# Side-chain swaps in a minibinder against a Mor transcription activator domain

Target, a Mor transcription activator domain-containing protein from Desulfovibrionaceae: MSSSERGCELLKDVQITVQATVEQELRIRGMVDMSGLPENLGRVVSSRLAEEWGGQLVYIPMNIGRRNARIYDQFTGDNVHDLAKKFRLSVQRVYKIIADERARRRMPQLNLPLD

Starting minibinder, 94 residues: MSEELRKKIDEAIEEHRKALEKAKSREEALEIFSKSIATTIDLLLTEEGNLSPKVIEDILDTLAGPGRIYMKIAMKLMEAEEEDDDDDDDDDDD

Backbone model:
Amino acid sequence: MSSSERGCELLKDVQITVQATVEQELRIRGMVDMSGLPENLGRVVSSRLAEEWGGQLVYIPMNIGRRNARIYDQFTGDNVHDLAKKFRLSVQRVYKIIADERARRRMPQLNLPLD
Amino acid sequence: MSEELRKKIDEAIEEHRKALEKAKSREEALEIFSKSIATTIDLLLTEEGNLSPKVIEDILDTLAGPGRIYMKIAMKLMEAEEEDDDDDDDDDDD
């Protein structure tokens, strides 16, 4: 079973369990709301986790720290398009990687001027 | 949310996290997760007394942590059925 299929199954587990548990707690308290609140809570919790889980999957397939260092080391000031093509990333992502890597390497030492 | 309520919820979440780490099956983990949800909802509804939009957001924020822990533990349990091959995932980084 693939990692994606396992994730989908677990997200279904979360959704169903939240819905069923909230429904039971409301029923015990006589707060039965037929507007679908338990179902909505299950869906939102599962969707929130899916967003977090999906974003991490985008970054997991590669050794991202080593990749980002290589991108920064190869940056010459005007080769962002070439770097994006070489590393199979968007141009905007390469700009962000370079900016983040520059900040990471210099922040403890230089304290670049605020203005 | 009151400081006393937040403390009770944090303690309950930590208890359920420890129980989840000891779960031996996905089914057991799911039951612990369900109890974590039930405890959290019981605390929030007993203390708050209503389901305003803000209380619903507090519920969502509070349940996200246990949900993330459940997914991580259940994923490990599913992988353990195939034998733990973490050396496959942790190749010596080249």
């Amino acid at each position: 079973m693939s990692s994606s299929e396992r994730g989908c199954e677990l997200l279904k587990d979360v959704q169903i369990t939240v819905q069923a548990t909230v429904e039971q707690e409301l029923r015990i308290r006589g707060m039965v709301d037929m507007s679908g609140l338990p179902e909505n809570l299950g869906r939102v919790v599962s969707s929130r986790l899916a967003e977090e889980w999906g974003g991490q999957l985008v970054y997991i397939p590669m050794n991202i720290g080593r990749r980002n260092a290589r991108i920064y080391d190869q940056f010459t000031g005007d080769n962002v398009h070439d770097l994006a093509k070489k590393f199979r990333l968007s141009v905007q992502r390469v700009y962000k990687i370079i900016a983040d890597e520059r900040a990471r390497r210099r922040m403890p030492q230089l304290n670049l001027p605020l203005d | 949310m009151s400081e006393e309520l937040r403390k009770k919820i944090d303690e309950a979440i930590e208890e359920h996290r420890k129980a989840l780490e000891k779960a031996k099956s996905r089914e057991e983990a799911l039951e612990i997760f369900s109890k974590s949800i039930a405890t959290t909802i019981d605390l929030l509804l007993t203390e708050e007394g209503n389901l305003s939009p803000k209380v619903i957001e507090d519920i969502l924020d509070t349940l996200a942590g246990p949900g993330r822990i459940y997914m991580k533990i259940a994923m490990k349990l599913m992988e353990a059925e195939e034998e733990d091959d973490d050396d496959d995932d942790d190749d010596d980084d080249d």

The site was mostly helical. The target offered a hydrophobic surface including L10, V14, V18, V22, L41, V44 and V45, bordered by charged residues such as R6, E9, D13, R48 and E52. The binder covered it with its second and third helices and the loop between them.

All structures and binding changes here were computed, not measured. Each variant was compared with the parent sequence, meaning the best design up to that point, and its swaps were carried forward only if it did better.

## R26W, L51I and G67S

R26W, L51I and G67S made the binder far less sticky in the prediction. Binder R26 had formed salt bridges with target E9 and D13, whereas tryptophan only grazed target L10. I51 traded target M31 for L26, M34 and L37, and S67 rested against target L49. Losing the charge pairs was a plausible cause, though no swap was isolated.

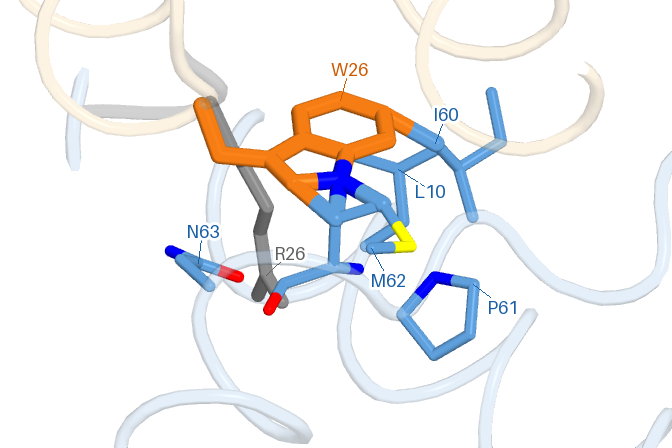
R26W near target L10, I60 and P61, with the old side chain gray, the new one orange and target residues blue. Dashes in these pictures mark polar contacts in a single prediction; the discussion ignores those that don't recur across predictions.

## L51M, L60I and M75V

With L51M, L60I and M75V, the predicted grip was about the same. In the binder's loop, M51 kept target M31 and added L26, M34 and L37. I60 still lay against target L41 and V44, while V75 kept target L10 but lost R6 and W53. Gains and losses may have cancelled.

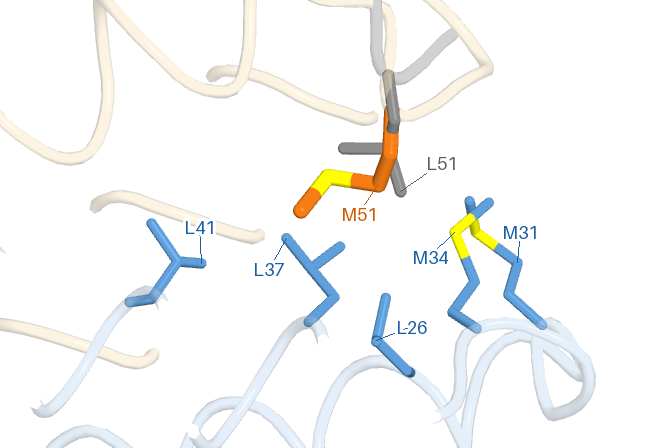
L51M among target L26, M31, M34 and L37.

## R26A, L45A and M75F

The R26A, L45A and M75F variant was predicted to bind far more weakly than the parent sequence. A26 gave up both salt bridges, A45 hardly reached target R29, and binder Y70 lost its hydrogen bond to target D13. F75 met target S3, R6, L10 and I60, apparently too little to make up for those losses.

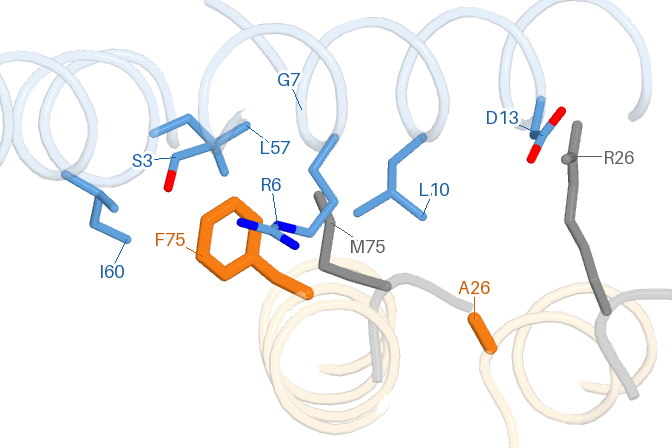
M75F and R26A with target S3, R6, L10 and D13.

## F33W, I37T and Y70K

Modelling F33W, I37T and Y70K suggested far poorer binding. No reliable bound arrangement emerged, so only the old contacts offered clues. Binder F33 and I37 had covered target V14, T17, V18 and T21, and Y70 had lain against target L10, D13 and V14. Adding bulk, polarity and charge together probably spoiled that fit.

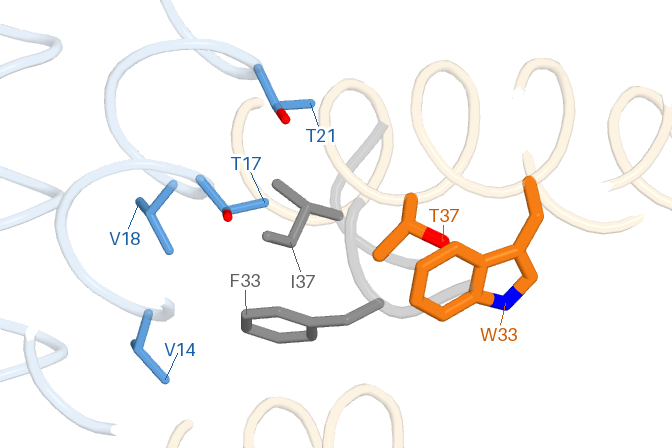
F33W and I37T overlaid on the parent's pose, beside target V14, T17, V18 and T21.

## S34R, A74G and M75E

Taken together, S34R, A74G and M75E appeared to favor binding in the model, and all three entered the parent sequence. Binder E75 formed a salt bridge with target R6 and a hydrogen bond to S3, while still touching W53. R34 exchanged a hydrogen bond to target T21 for packing against T17, and G74 largely let go of target L10. An acid beside the target's arginine was an appealing explanation, but it was not tested alone.

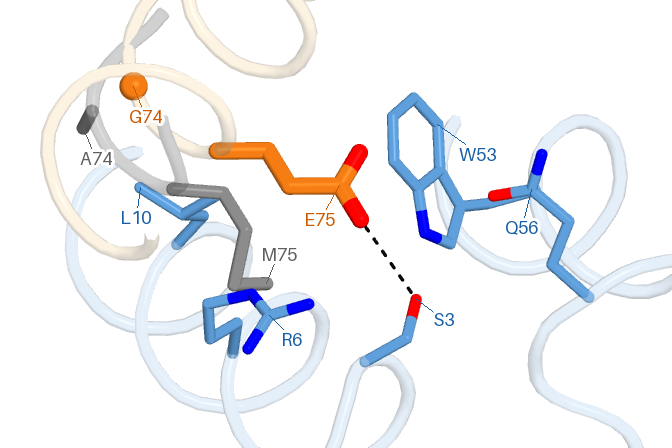
M75E and A74G near target S3, R6, L10 and W53.

## L30K, F33L and A64T

L30K, F33L and A64T sharply reduced the binder's predicted stickiness. K30 gained a salt bridge with target D13 but left T17, the smaller L33 lost target V18, and T64 hydrogen-bonded to target R48. The binder also shifted, separating its R68 from target E52. The new polar contacts seemed a poor substitute for the original fit.

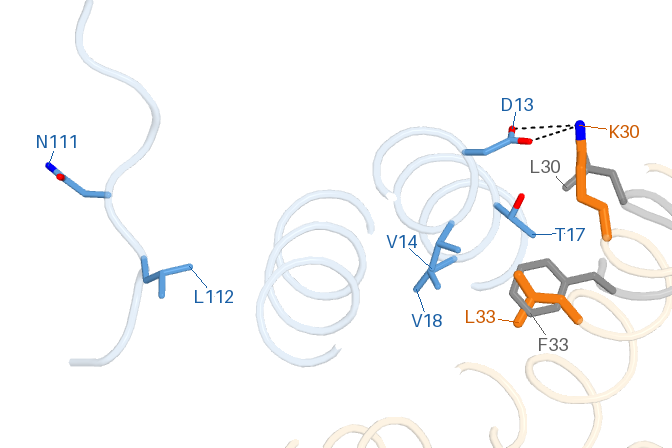
F33L and L30K beside target D13, V14, T17 and V18.

## L51V, G67S and E82V

With L51V, G67S and E82V, the computed grip was far worse. In the parent sequence, L51 reached target M31, M34 and L37, but valine kept only M34. V82 lost a salt bridge to target R6 and contact with M1, and S67 had no stable partner. The binder moved and its R26 parted from target E9, so the damage may have spread beyond the swapped positions.

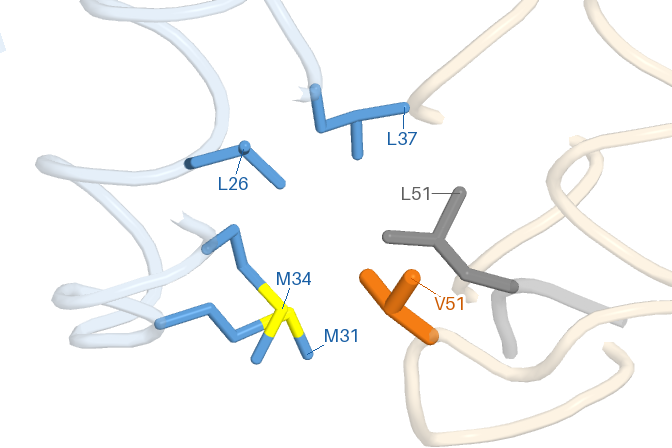
L51V with target L26, M31, M34 and L37.

## R26A, F33E and L63Y

The variant carrying R26A, F33E and L63Y was expected to bind far more weakly, and its placement on the target was uncertain. It removed the arginine that paired with target E9 and D13, put an acid where phenylalanine had covered target V14, T17 and V18, and enlarged the side chain facing target V45. Burying an unpaired charge is usually costly, but any of the three could have contributed.

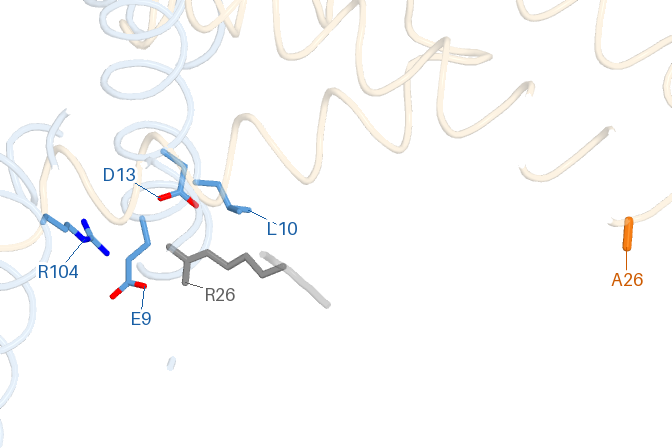
R26A overlaid on the parent's pose, near target E9, L10 and D13.

## F33A, I41T and L60E

Predictions for F33A, I41T and L60E pointed to far poorer binding, again without a trustworthy complex. Besides deleting the binder's F33 ring, the swaps put threonine where isoleucine had met target V22 and E25, and glutamate where leucine had met target L41 and V44. That probably removed too much hydrophobic surface at once.

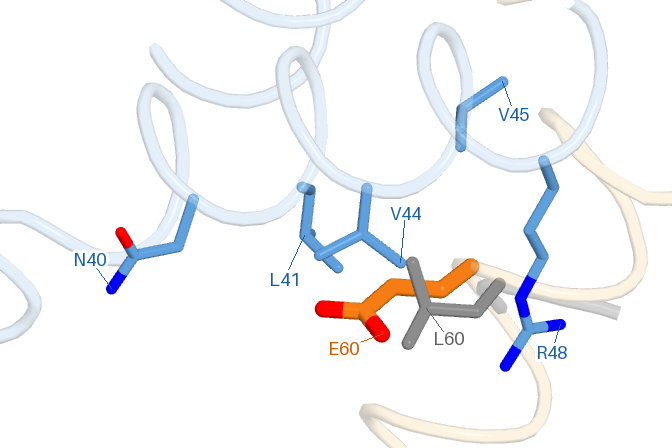
L60E overlaid on the parent's pose, near target L41, V44, V45 and R48.

## E27K, E47F and E75A

As a set, E27K, E47F and E75A looked neutral for predicted binding and were not kept. Binder positions 27 and 47 had no lasting target contact before or after. A75 retained target W53 but lost the bonds to S3 and R6. This cautioned against crediting E75 alone for the earlier gain.

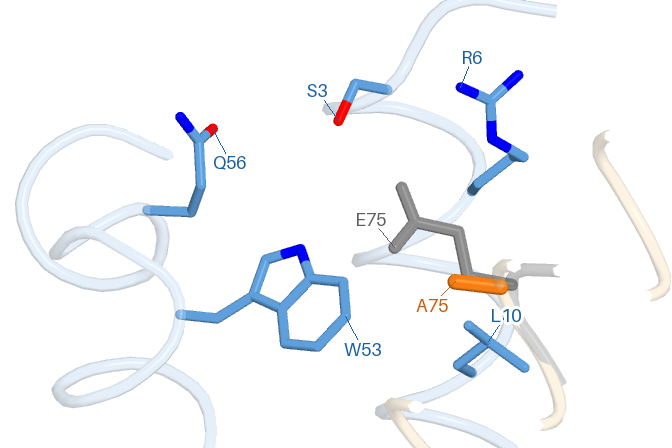
E75A beside target S3, R6 and W53.

## D42R, L60A and E79A

D42R, L60A and E79A rendered the binder stickier in the model, and this became the parent sequence. Binder D42 had paired with target R29 while sitting near the like-charged E25. Arginine reversed that arrangement, pairing with target E25 while close to R29. A60 kept target V44 but lost L41, and A79 withdrew from target R6 as binder E75 packed against it. These mixed contacts did not single out a cause.

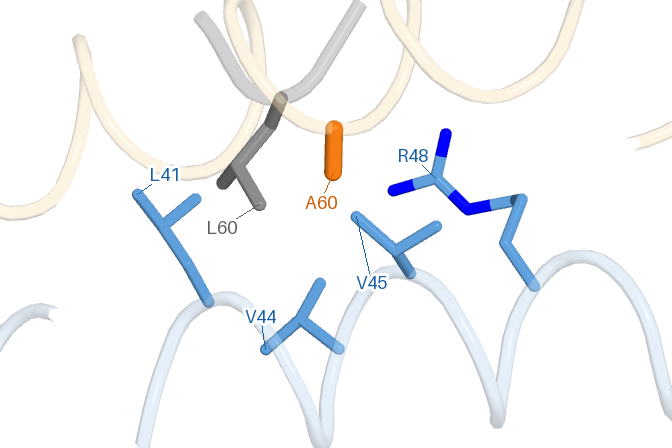
L60A facing target L41, V44, V45 and R48.

## R26Y, A64L and A79E

With R26Y, A64L and A79E, the binder was predicted to grip worse. Y26 touched target L10 and hydrogen-bonded to D13, but could not reproduce arginine's salt bridges. Binder R42 also lost its pairing with target E25. L64 gained packing against target R48 and L49, and E79 bridged to target R6, yet the losses apparently mattered more.

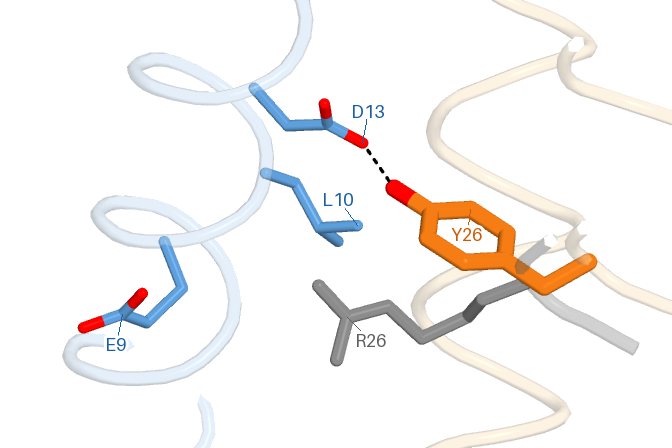
R26Y with target E9, L10 and D13.

## E27K, I37V and D84A

The E27K, I37V and D84A variant was computed to bind more strongly than the parent sequence and replaced it. V37 stayed against target V18 and T21 while releasing T17. Neither K27 nor A84 held a steady target contact, so the contacts did not explain the gain. A slightly easier fit or the binder's reduced negative charge might have helped.

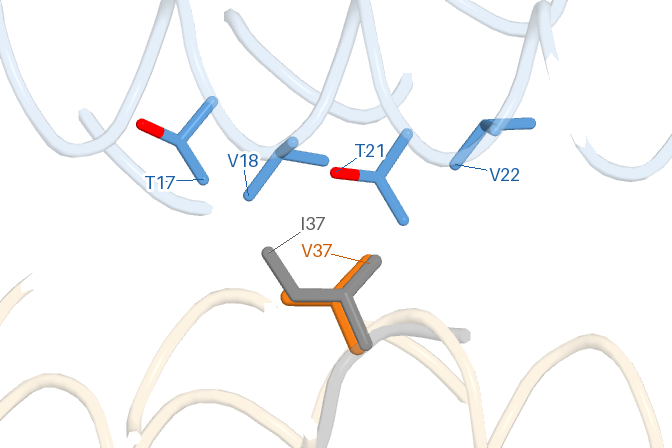
I37V beside target T17, V18, T21 and V22.

## A64T, E75A and D88Y

Modelling A64T, E75A and D88Y suggested poorer binding. A75 lost its hold on target R6, T64 settled against target L49, and Y88 only brushed target L89 and S90. Binder L63 also left target V45. E75A had been tolerated in an earlier set, so either the accompanying swaps were responsible or E75 mattered more once binder E79 was gone.

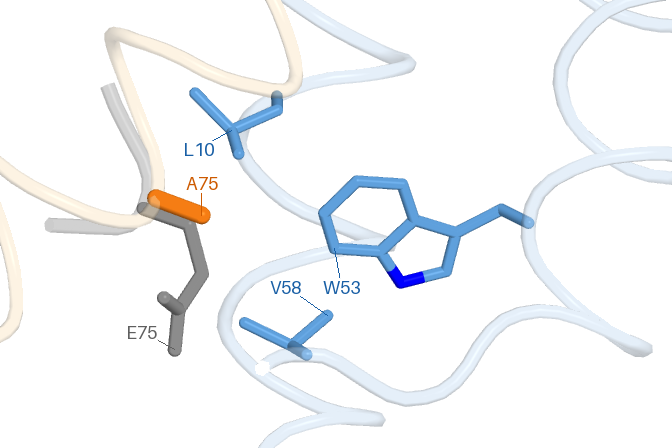
E75A near target L10, W53 and V58.

## K18D, D88Y and D90A

Together, K18D, D88Y and D90A appeared to leave predicted binding unchanged, and the parent sequence stayed. Position 18 sat in the binder's first helix, and 88 and 90 in its acidic tail. None engaged the target steadily before or after, which was consistent with the result.

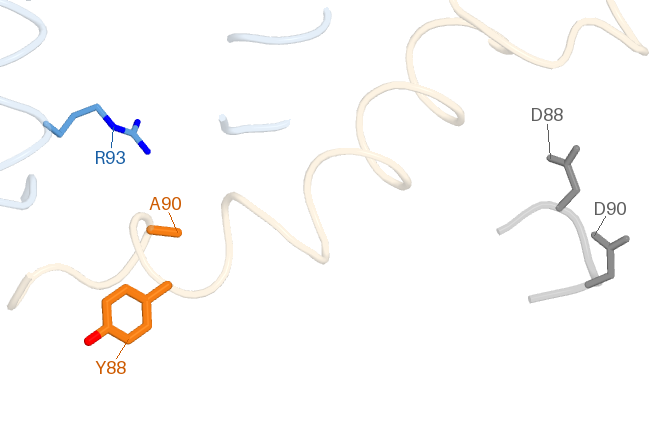
D90A and D88Y with target R93.

## L51Y, D61P and R68L

L51Y, D61P and R68L left the modelled binder far less sticky, with no dependable pose. Binder D61 and R68 had formed salt bridges with target R48 and E52, respectively, and L51 had touched target L37. Both charges were removed, and proline may also have distorted the third helix, since it cannot donate a backbone hydrogen bond.

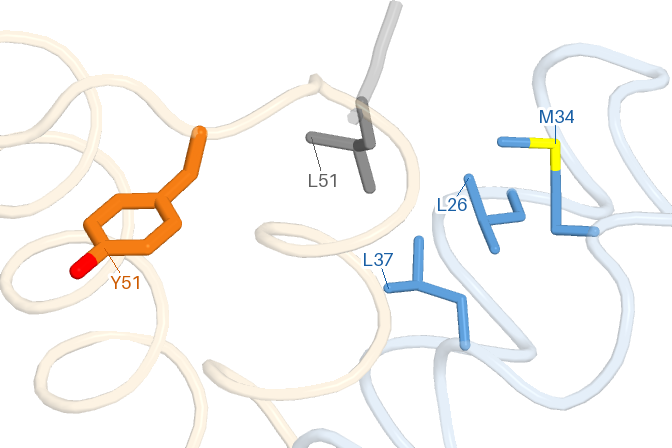
L51Y overlaid on the parent's pose, beside target L26, M34 and L37.

## R34E, R42N and L51M

With R34E, R42N and L51M, the predicted grip was worse. E34 kept target T17 but lost T21. N42 made a backbone hydrogen bond with target R29, where arginine had by then made only glancing contact, and M51 added target M34. L51M had appeared in a neutral set before, so losing two positive charges along a target helix bearing D13 and E25 seemed the likelier cause.

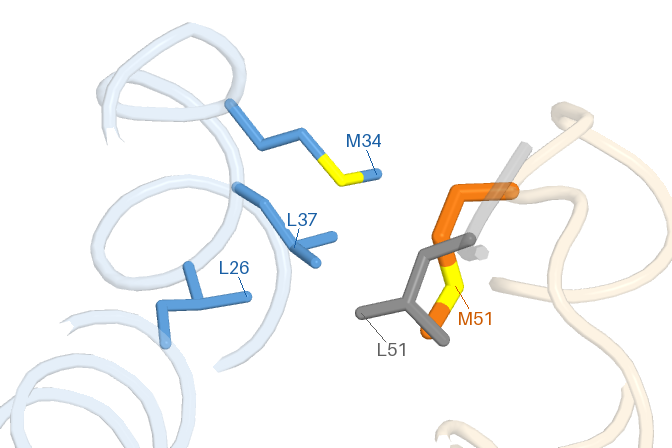
L51M near target L26, M34 and L37.

## The resulting design and what the target favored

The best design came from the E27K, I37V and D84A variant: MSEELRKKIDEAIEEHRKALEKAKSRKEALEIFRKSVATTIRLLLTEEGNLSPKVIEDIADTLAGPGRIYMKIGEKLMAAEEEADDDDDDDDDD

It carried E27K, S34R, I37V, D42R, L60A, A74G, M75E, E79A and D84A. Its predicted binding was far better than that of the starting design, and its interface was modelled with confidence.

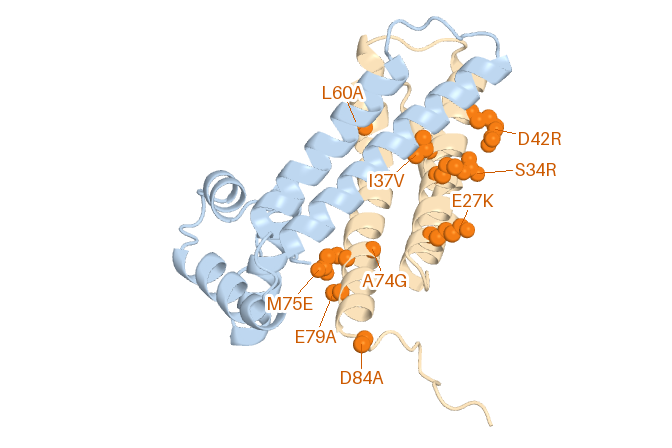
The whole final complex, with the target pale blue, the binder pale orange and side chains that differ from the start as orange spheres.

The predictions favored a hydrophobic center, although swaps always came in threes and single-position preferences remained inferences. On the binder's second helix, that meant L30, phenylalanine at 33 and branched nonpolar residues at 37 and 41, covering target V14, T17, V18, T21 and V22. On the third helix, Y70, M71 and M78 surrounded target L10, with Y70 also hydrogen-bonding to target D13. Binder I56, I59 and L63 covered target L37, L41, V44 and V45, and leucine or methionine seemed acceptable at loop position 51.

Around that center, the predictions favored complementary charges: binder R26 for target E9 and D13, binder E57 and D61 for target R48, binder R68 for target E52, and binder E75 and E82 for target R6. Arginines at binder positions 34 and 42 both arrived with gains.

The changes to avoid, judging by the predictions, were replacing binder R26 or F33, which accompanied a loss every time, putting polar or charged side chains on the hydrophobic center, and trading the third helix's D61 and R68 for residues that cannot form salt bridges, particularly a helix-breaking proline.